The target is a glycosyltransferase from Aquimarina.

Target sequence: MKTGIIIPCNNKDKSFDITVFLNFIQKENDFHLCFVNDGSKNKSIDKLENIQSSYPHKTSIINIKKNSAKAAAVRAGAKYLQNRNDIRLVELPL

Starting nanobody, numbered sequentially along the chain: QVQLVESGGGSVQAGGSLRLSCAASGSNFDINLMAWFRQAPGKGREGVAVIANGRTLADAVKGRFTISQDNAKNTLYLQMNSLKPEDTAMYYCAAANYYFSGGSPYPYEQYAYWGQGTQVTVSS

In silico complex, binder last:
């Protein structure tokens, strides 16, 4: 049973540092990272797809309606993770 | 709580055209992914076309079917041209709040909301 973490990727500017998540997920087996992309204007989606391909059992990338509010990203991530059989707990980032 | 209602099905001769519609209603319009599926008698349900954010993500019947949407009317369309007898099937509208990057948009398990279907019959 894993802890699911919802990570909204609707960038504000600089705060989405993919290296932090990569370093975390390399070492962790009790977590599943769910990245939520709303099609905002950063290029992180390519980098996230590379991470997902490397760690397909520990990461997911879901796409939601373009330019959605943070609340919509949280709802979509929660709905996705709640439907997984291997997720016991769902947590939100700050 | 999204309700999907298909219309526009019917009988047509081979070579003809039909336009299917799917009206979406309900209290939650955070729908990102919409699709048409079809199921012929004795066969599995298969994806036909998928759209998200105004972009066609997949089209299994290239050159003959076109998926589109009208956000002002919350309506999904499937324009079917050059119809063939093998297109005979029950056509379903489906929707989801999200879709996966890098994965196929066709697995029906991904879609949370489904219509009742509209029959398309293409005669020789």
């Amino acid at each position: 049973m894993k802890t699911g973490i919802i990570i909204p990727c609707n960038n504000k500017d600089k705060s989405f540092d993919i290296t932090v998540f990569l370093n975390f997920i390399q070492k962790e087996n009790d977590f599943h990272l769910c990245f939520v992309n709303d099609g905002s204007k950063n290029k992180s989606i390519d980098k996230l797809e590379n991470i997902q391909s490397s760690y397909p059992h520990k990461t997911s990338i879901i796409n939601i309606k373009k330019n959605s509010a943070k609340a919509a990203a949280v709802r979509a991530g929660a709905k996705y993770l709640q439907n997984r059989n291997d997720i016991r707990l769902v947590e939100l980032p700050l | 709580q999204v309700q999907l209602v298909e219309s526009g099905g019917g009988s047509v001769q081979a070579g003809g055209s039909l336009r299917l519609s799917c009206a979406a209603s309900g209290s939650n319009f955070d729908i990102n992914l919409m699709a048409w599926f079809r199921q012929a008698p004795g066969k599995g349900r298969e994806g036909v076309a998928v759209i998200a954010n105004g972009r066609t993500l997949a089209d299994a019947v290239k050159g003959r079917f076109t998926i589109s949407q009208d956000n002002a009317k919350n309506t999904l369309y499937l324009q079917m041209n050059s119809l063939k007898p093998e297109d005979t099937a029950m056509y379903y509208c489906a929707a989801a709040n999200y879709y996966f990057s890098g994965g196929s948009p066709y697995p029906y398990e991904q879609y949370a909301y489904w219509g009742q279907g509209t029959q398309v019959t293409v005669s020789s």

Every structure and binding effect described here is a computer prediction, not a measurement.

## Trial 1

Problem: In the nanobody's CDR3, F100 packs against target I62 and Y80. Would F100->Y hurt how this binder sticks to the target?

Solution: Yes, it is predicted to hurt badly. The variant has no reliable pose, perhaps because the added hydroxyl is hard to fit into a nonpolar contact. The starting design remains the current lead.

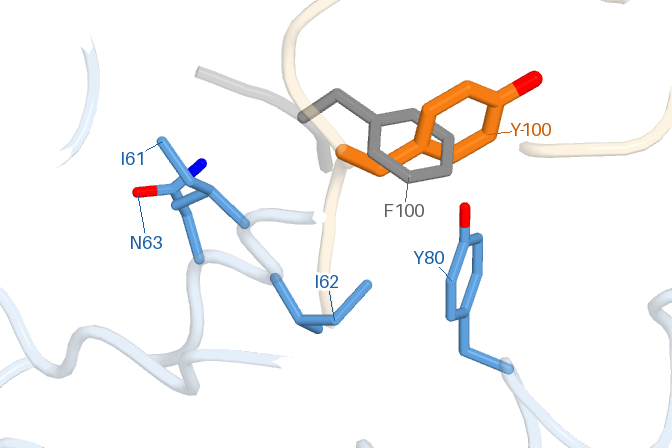
F100->Y near target I62 and Y80, with the old side chain gray, the new one orange and target residues blue. Dashes in these pictures mark polar contacts in a single prediction; the text counts only contacts that most of the models share.

## Trial 2

Problem: Binder N28 (CDR1) and N53 (CDR2) make no steady contact, while Y99 (CDR3) rests on target N63 and hydrogen-bonds to it through its backbone. Predict the consequence of N28->A/N53->Q/Y99->K for target engagement.

Solution: Probably much weaker engagement, with no convincing pose. Losing the ring at 99 may matter, but the three mutations cannot be separated.

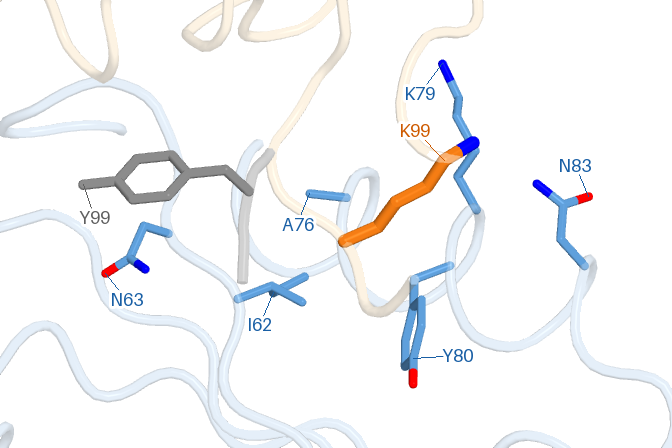
Y99->K overlaid on the earlier pose, near target I62, N63 and Y80.

## Trial 3

Problem: Binder S101 in CDR3 pairs backbones with target I61, packs against it and hydrogen-bonds to target N63. Is binding preserved, improved, or reduced following S101->G?

Solution: Sharply reduced, the prediction says, and the pose becomes uncertain. Glycine has no hydroxyl and is more flexible, which may loosen the pairing with the target strand.

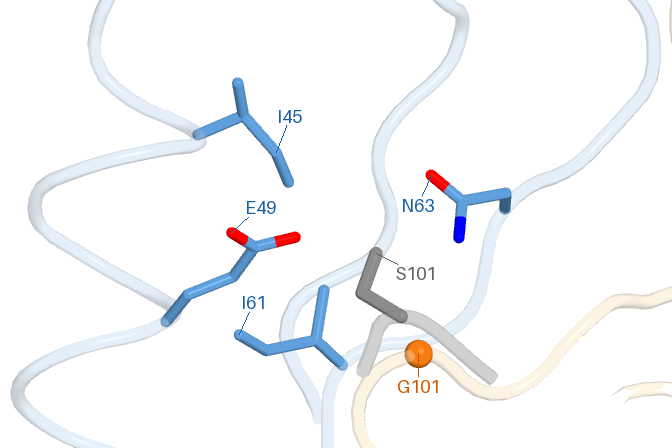
S101->G overlaid on the earlier pose, near target I61 and N63.

## Trial 4

Problem: Binder Y98 in CDR3 lies against target I62, in a strand, and A76, in a helix. Can you tell me whether Y98->W improves or worsens binding?

Solution: It is predicted to worsen it greatly. No dependable pose emerges; the larger ring system may fit poorly between strand and helix.

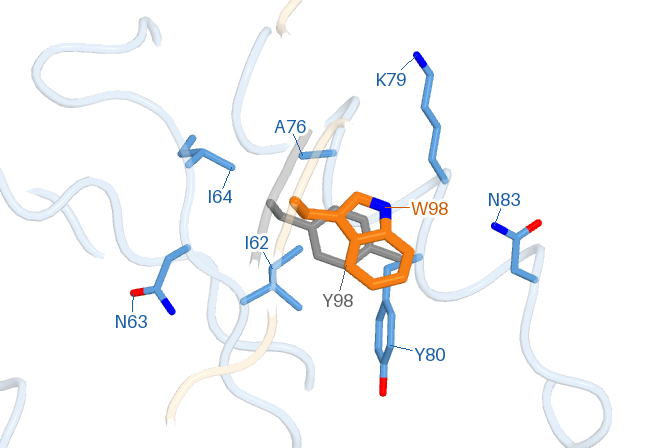
Y98->W near target I62, A76 and Y80.

## Trial 5

Problem: Binder D30 in CDR1 has no stable target contact. Explain whether the D30->W variant gains or loses affinity compared with the current lead.

Solution: It loses a great deal of predicted affinity and has no settled pose. Contacts do not explain this, though removing an acid near a basic target patch could be costly.

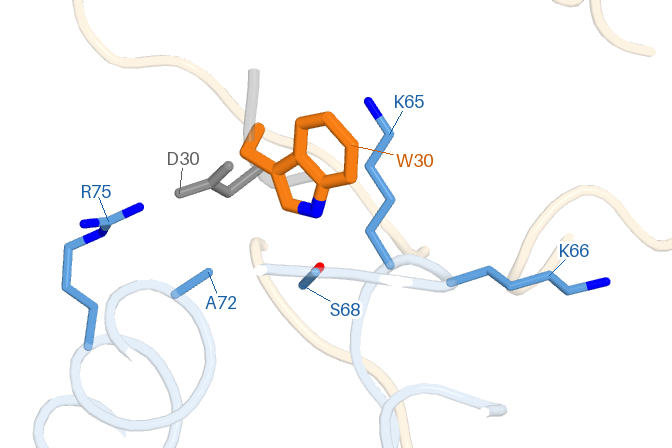
D30->W overlaid on the earlier pose, near target K65, K66 and R75.

## Trial 6

Problem: In CDR3, Y99 bonds to target N63, S101 to target I61 and N63, and G102 has no steady partner. Would you expect Y99->N/S101->G/G102->N to help this binder engage the target?

Solution: No, it should hinder engagement severely, leaving no trustworthy pose. S101->G is damaging alone and may be enough to explain this.

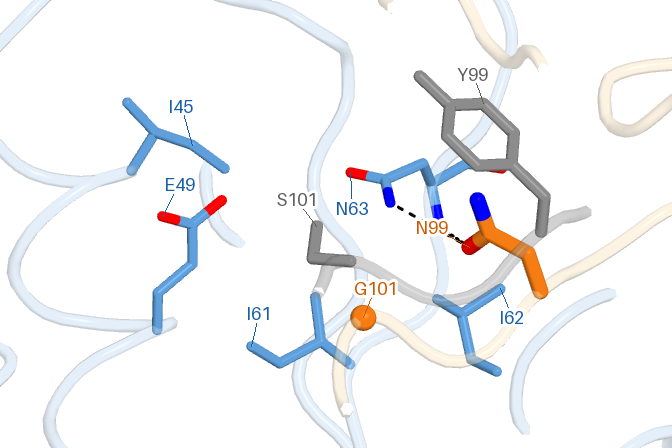
Y99->N/S101->G near target I61, I62 and N63.

## Trial 7

Problem: Binder N97 in CDR3 only grazes target N63 and I64. Would N97->K hurt how this binder sticks to the target?

Solution: No, it should actually help. K97 brushes the same residues and target K65, too lightly to explain the gain. The variant becomes the current lead.

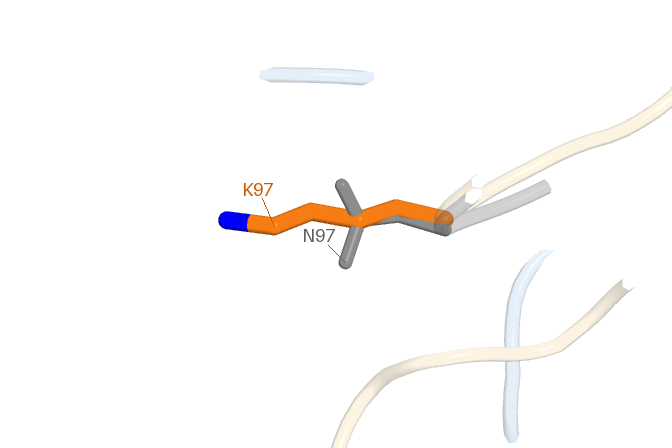
N97->K with the two designs superimposed and no target residue close enough to draw.

## Trial 8

Problem: Binder N32 (CDR1) bonds to the backbone of target N63 and packs against target I64 and K65. Binder Y98 contacts target I62 and A76, and S101 holds target I61 and N63. Predict the consequence of N32->E/Y98->S/S101->H for engagement.

Solution: Probably far weaker engagement, without a credible pose. Three contacting side chains change together, so none can be singled out.

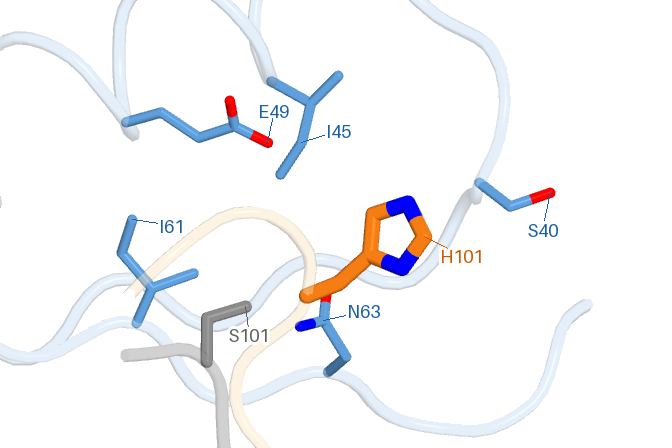
S101->H near target E49, I61 and N63.

## Trial 9

Problem: Binder S101 still hydrogen-bonds to target I61 and N63. Is binding preserved, improved, or reduced following S101->E?

Solution: Greatly reduced in the prediction, with no clear pose. In this arrangement, a long, charged side chain may be unable to replace serine's short-range bond to target N63.

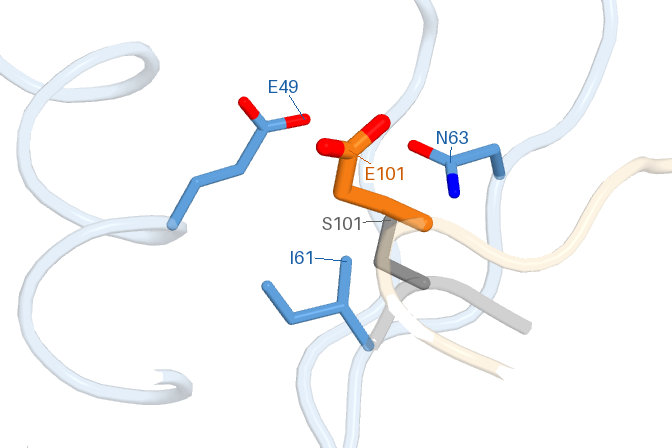
S101->E overlaid on the earlier pose, near target E49, I61 and N63.

## Trial 10

Problem: Binder N53 in CDR2 makes no lasting contact. Can you tell me whether N53->D improves or worsens binding?

Solution: It is expected to worsen it considerably. The pose becomes unreliable, for reasons the contacts do not reveal. The N97->K design remains the current lead.

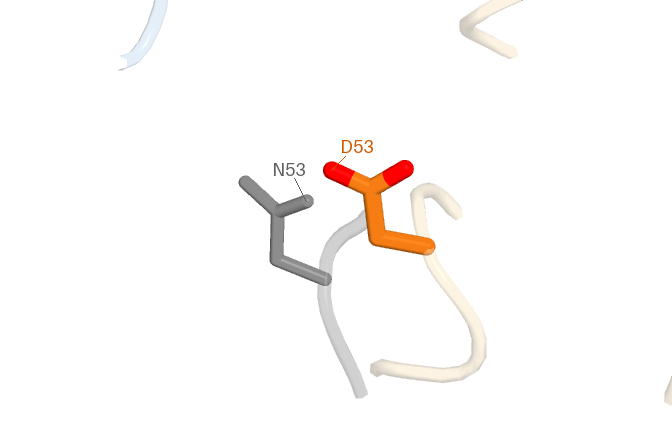
N53->D, with no target residue close enough to draw.

## Trial 11

Problem: Binder N53 has no steady partner, K97 skims target N63, I64 and K65, and S101 bonds to target I61 and N63. Explain whether the N53->D/K97->M/S101->E variant gains or loses affinity compared with the current lead.

Solution: It gains predicted affinity and becomes the current lead. The pose shifts: D53 packs against target K65, M97 lies on helix residues R75, A76 and K79 of the target, and E101 only brushes target N63. Binder D30 gains packing and a salt bridge with target R75, and the backbone of binder N28 bonds to target K65. Binder N32 gives up its bond to target N63 and its packing on K65, and binder Y98 leaves target A76.

Two of these mutations are harmful alone, so their value seems to depend on context. Flexible, nonpolar methionine may suit the hydrocarbon stems of the helix's basic residues better than a like-charged lysine, but K97->M is never tested alone.

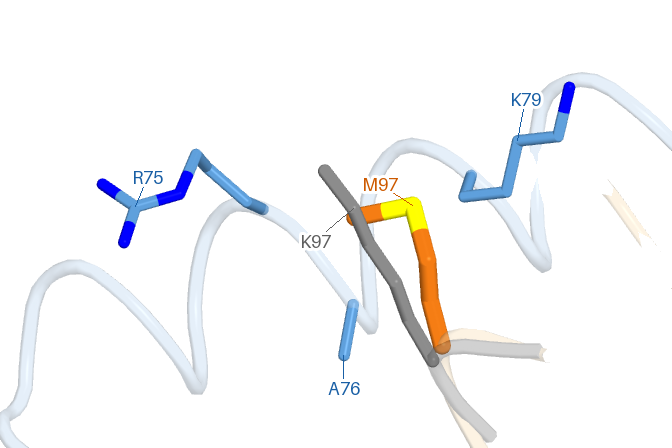
K97->M with the two designs superimposed, near target R75, A76 and K79.

## Trial 12

Problem: In CDR3, M97 packs against target R75, A76 and K79, while E101 grazes target N63 and A112 grazes target K79. Would you expect M97->D/E101->Y/A112->D to help engagement?

Solution: No, it should hinder engagement greatly, and no firm pose remains. Added acids may not repay the loss of methionine's packing, although no mutation is isolated.

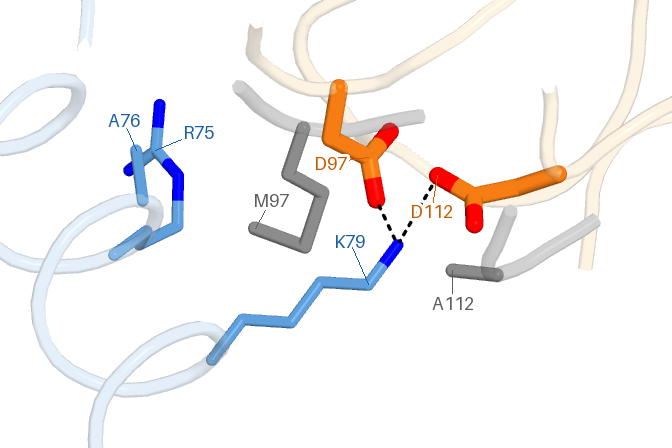
M97->D/A112->D near target R75, A76 and K79.

## Trial 13

Problem: Binder Y98 now packs against target I62, K79 and Y80 and hydrogen-bonds to target N83. Would Y98->H hurt how this binder sticks to the target?

Solution: Yes, it is predicted to hurt heavily, leaving the pose unresolved. Histidine is smaller and more polar. With tryptophan also faring poorly in the earlier pose, the site seems to favor tyrosine's size and shape.

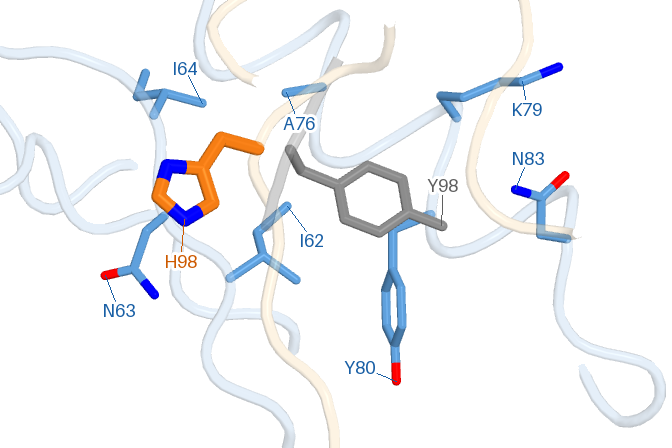
Y98->H overlaid on the earlier pose, near target I62, K79, Y80 and N83.

## Trial 14

Problem: Binder D30 packs against target R75 and forms a salt bridge with it. Predict the consequence of D30->E for engagement.

Solution: Probably much weaker engagement. E30 keeps the salt bridge but loses the packing, and hydrogen bonds disappear from binder N28 to target K65 and from binder Y98 to target N83. The extra methylene may displace the surrounding loops.

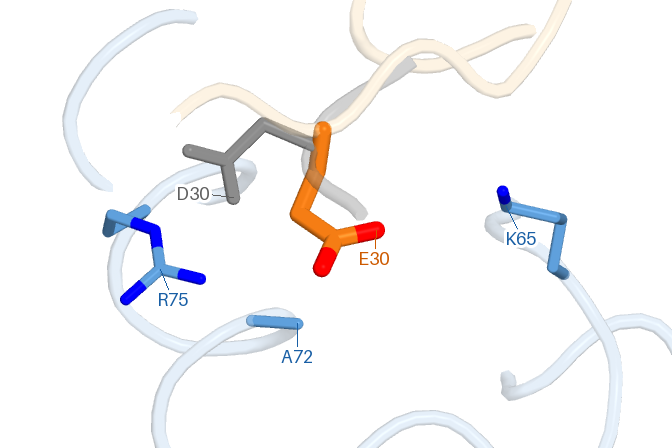
D30->E near target K65, A72 and R75.

## Trial 15

Problem: Binder N32 packs against target I64 and bonds to the backbone of target K65. Binder Y99 pairs with target N63 and rests on N63 and I64, while E101 grazes target N63. Is binding preserved, improved, or reduced following N32->L/Y99->F/E101->S?

Solution: Reduced, according to the prediction. S101 bonds to target N63 and F99 keeps its backbone bonds, but F99 leaves target I64 and L32 only brushes target K65. Binder N28 loses target K65, and D30 loses target R75. Leucine's lack of a hydrogen-bonding side chain may loosen CDR1, though the mutations are confounded.

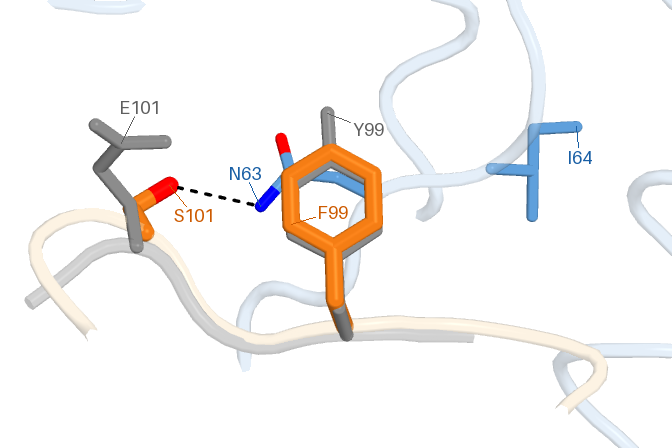
Y99->F/E101->S near target N63 and I64.

## Trial 16

Problem: Binder F29 in CDR1 makes only glancing contact with target K65, A72 and R75. Can you tell me whether F29->A improves or worsens binding?

Solution: It is predicted to improve it, and the variant becomes the current lead. A29 makes the same faint contacts, so they offer no explanation; shedding a bulky ring might let CDR1 settle more easily.

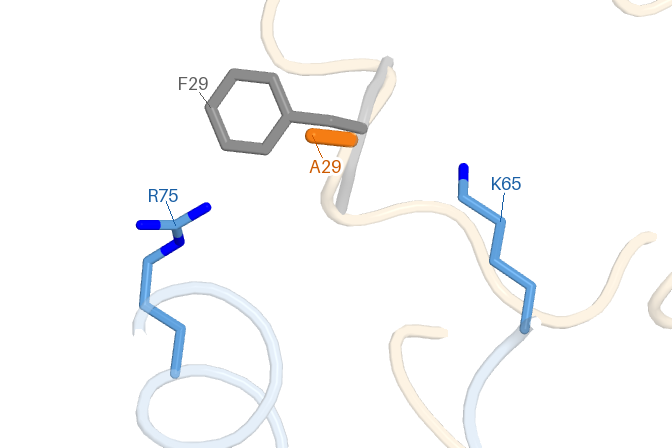
F29->A near target K65 and R75.

## Trial 17

Problem: Binder D53 packs against target K65 and K66. Explain whether the D53->N variant gains or loses affinity compared with the current lead.

Solution: It loses much of its predicted affinity. N53 packs against target K66 and bonds to its backbone, but leaves K65. Binder A29 gains a bond to target K65, and N32 regains target N63 and packing on K65. However, binder N28 and I31 lose their backbone bonds to target K65, and D30 stops packing on target R75. A negative charge beside the two lysines probably helps in this pose, although it is harmful in trial 10's setting.

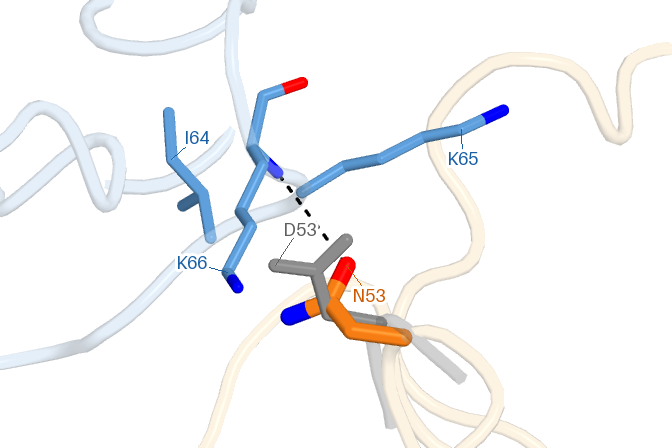
D53->N near target I64, K65 and K66.

## Trial 18

Problem: With A29 beside it, binder D30 still packs against and salt-bridges target R75. Would you expect D30->E to help engagement here?

Solution: No, it should hinder engagement substantially. E30 keeps both interactions and binder M97 gains packing on target A76, but binder D53 loses target K65. Such small changes hardly account for the drop, though both glutamate trials suggest that length matters as well as charge.

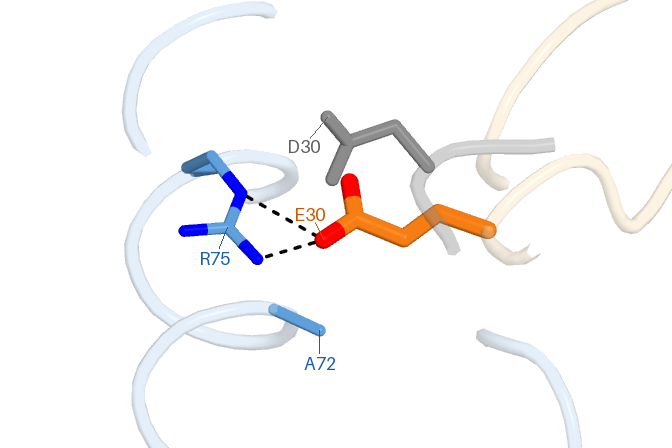
D30->E near target A72 and R75.

## Trial 19

Problem: Binder Y99 hydrogen-bonds to target N63 through its backbone and packs against target N63 and I64. Would Y99->F hurt how this binder sticks to the target?

Solution: No, likely no real effect. F99 keeps all these contacts, so the hydroxyl seems dispensable, and the loss in trial 15 more plausibly involves the other mutations. The current lead keeps Y99.

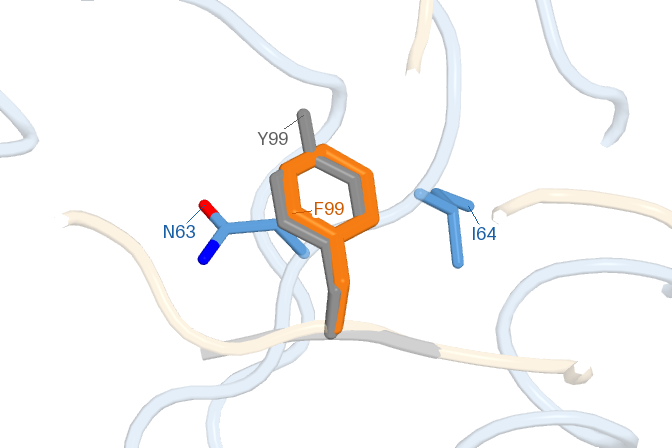
Y99->F near target N63 and I64.

## What this target wants

The best design overall comes from trial 16 and carries F29->A/N53->D/N97->M/S101->E. It has a confidently modelled interface and is predicted to bind far better than the starting nanobody.

Final sequence: QVQLVESGGGSVQAGGSLRLSCAASGSNADINLMAWFRQAPGKGREGVAVIADGRTLADAVKGRFTISQDNAKNTLYLQMNSLKPEDTAMYYCAAAMYYFEGGSPYPYEQYAYWGQGTQVTVSS

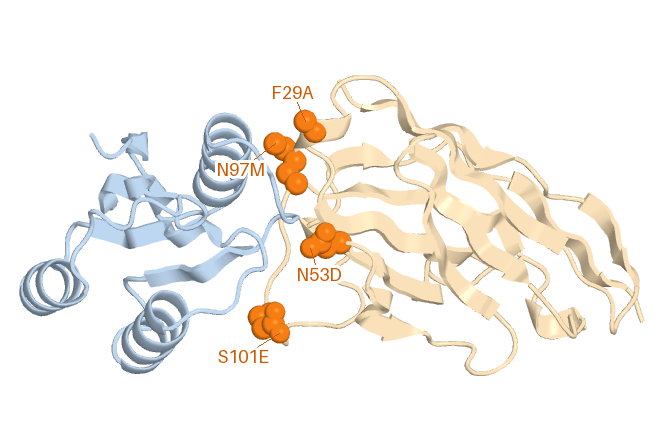
The final complex, with the target pale blue, the binder pale orange and side chains that differ from the start as orange spheres.

The predictions favor an aromatic CDR3 core. Binder Y98 packs against target I62, K79 and Y80, and F100 against target I62 and Y80. Position 99 pairs backbones with target N63 and accepts tyrosine or phenylalanine. Beside them, nonpolar M97 covers target R75 and K79.

Around that core, they favor short acids facing basic residues: binder D30 at target R75, and D53 at target K65 and K66. Binder N28, I31 and N32 hydrogen-bond to target K65, and alanine is preferred to phenylalanine at binder position 29.

They argue against tryptophan or histidine at 98, tyrosine at 100, glutamate or tryptophan at 30 and, in the earlier pose, glycine at 101. D53 and E101 are favored only as introduced together with M97, since either one alone is predicted to weaken the earlier design.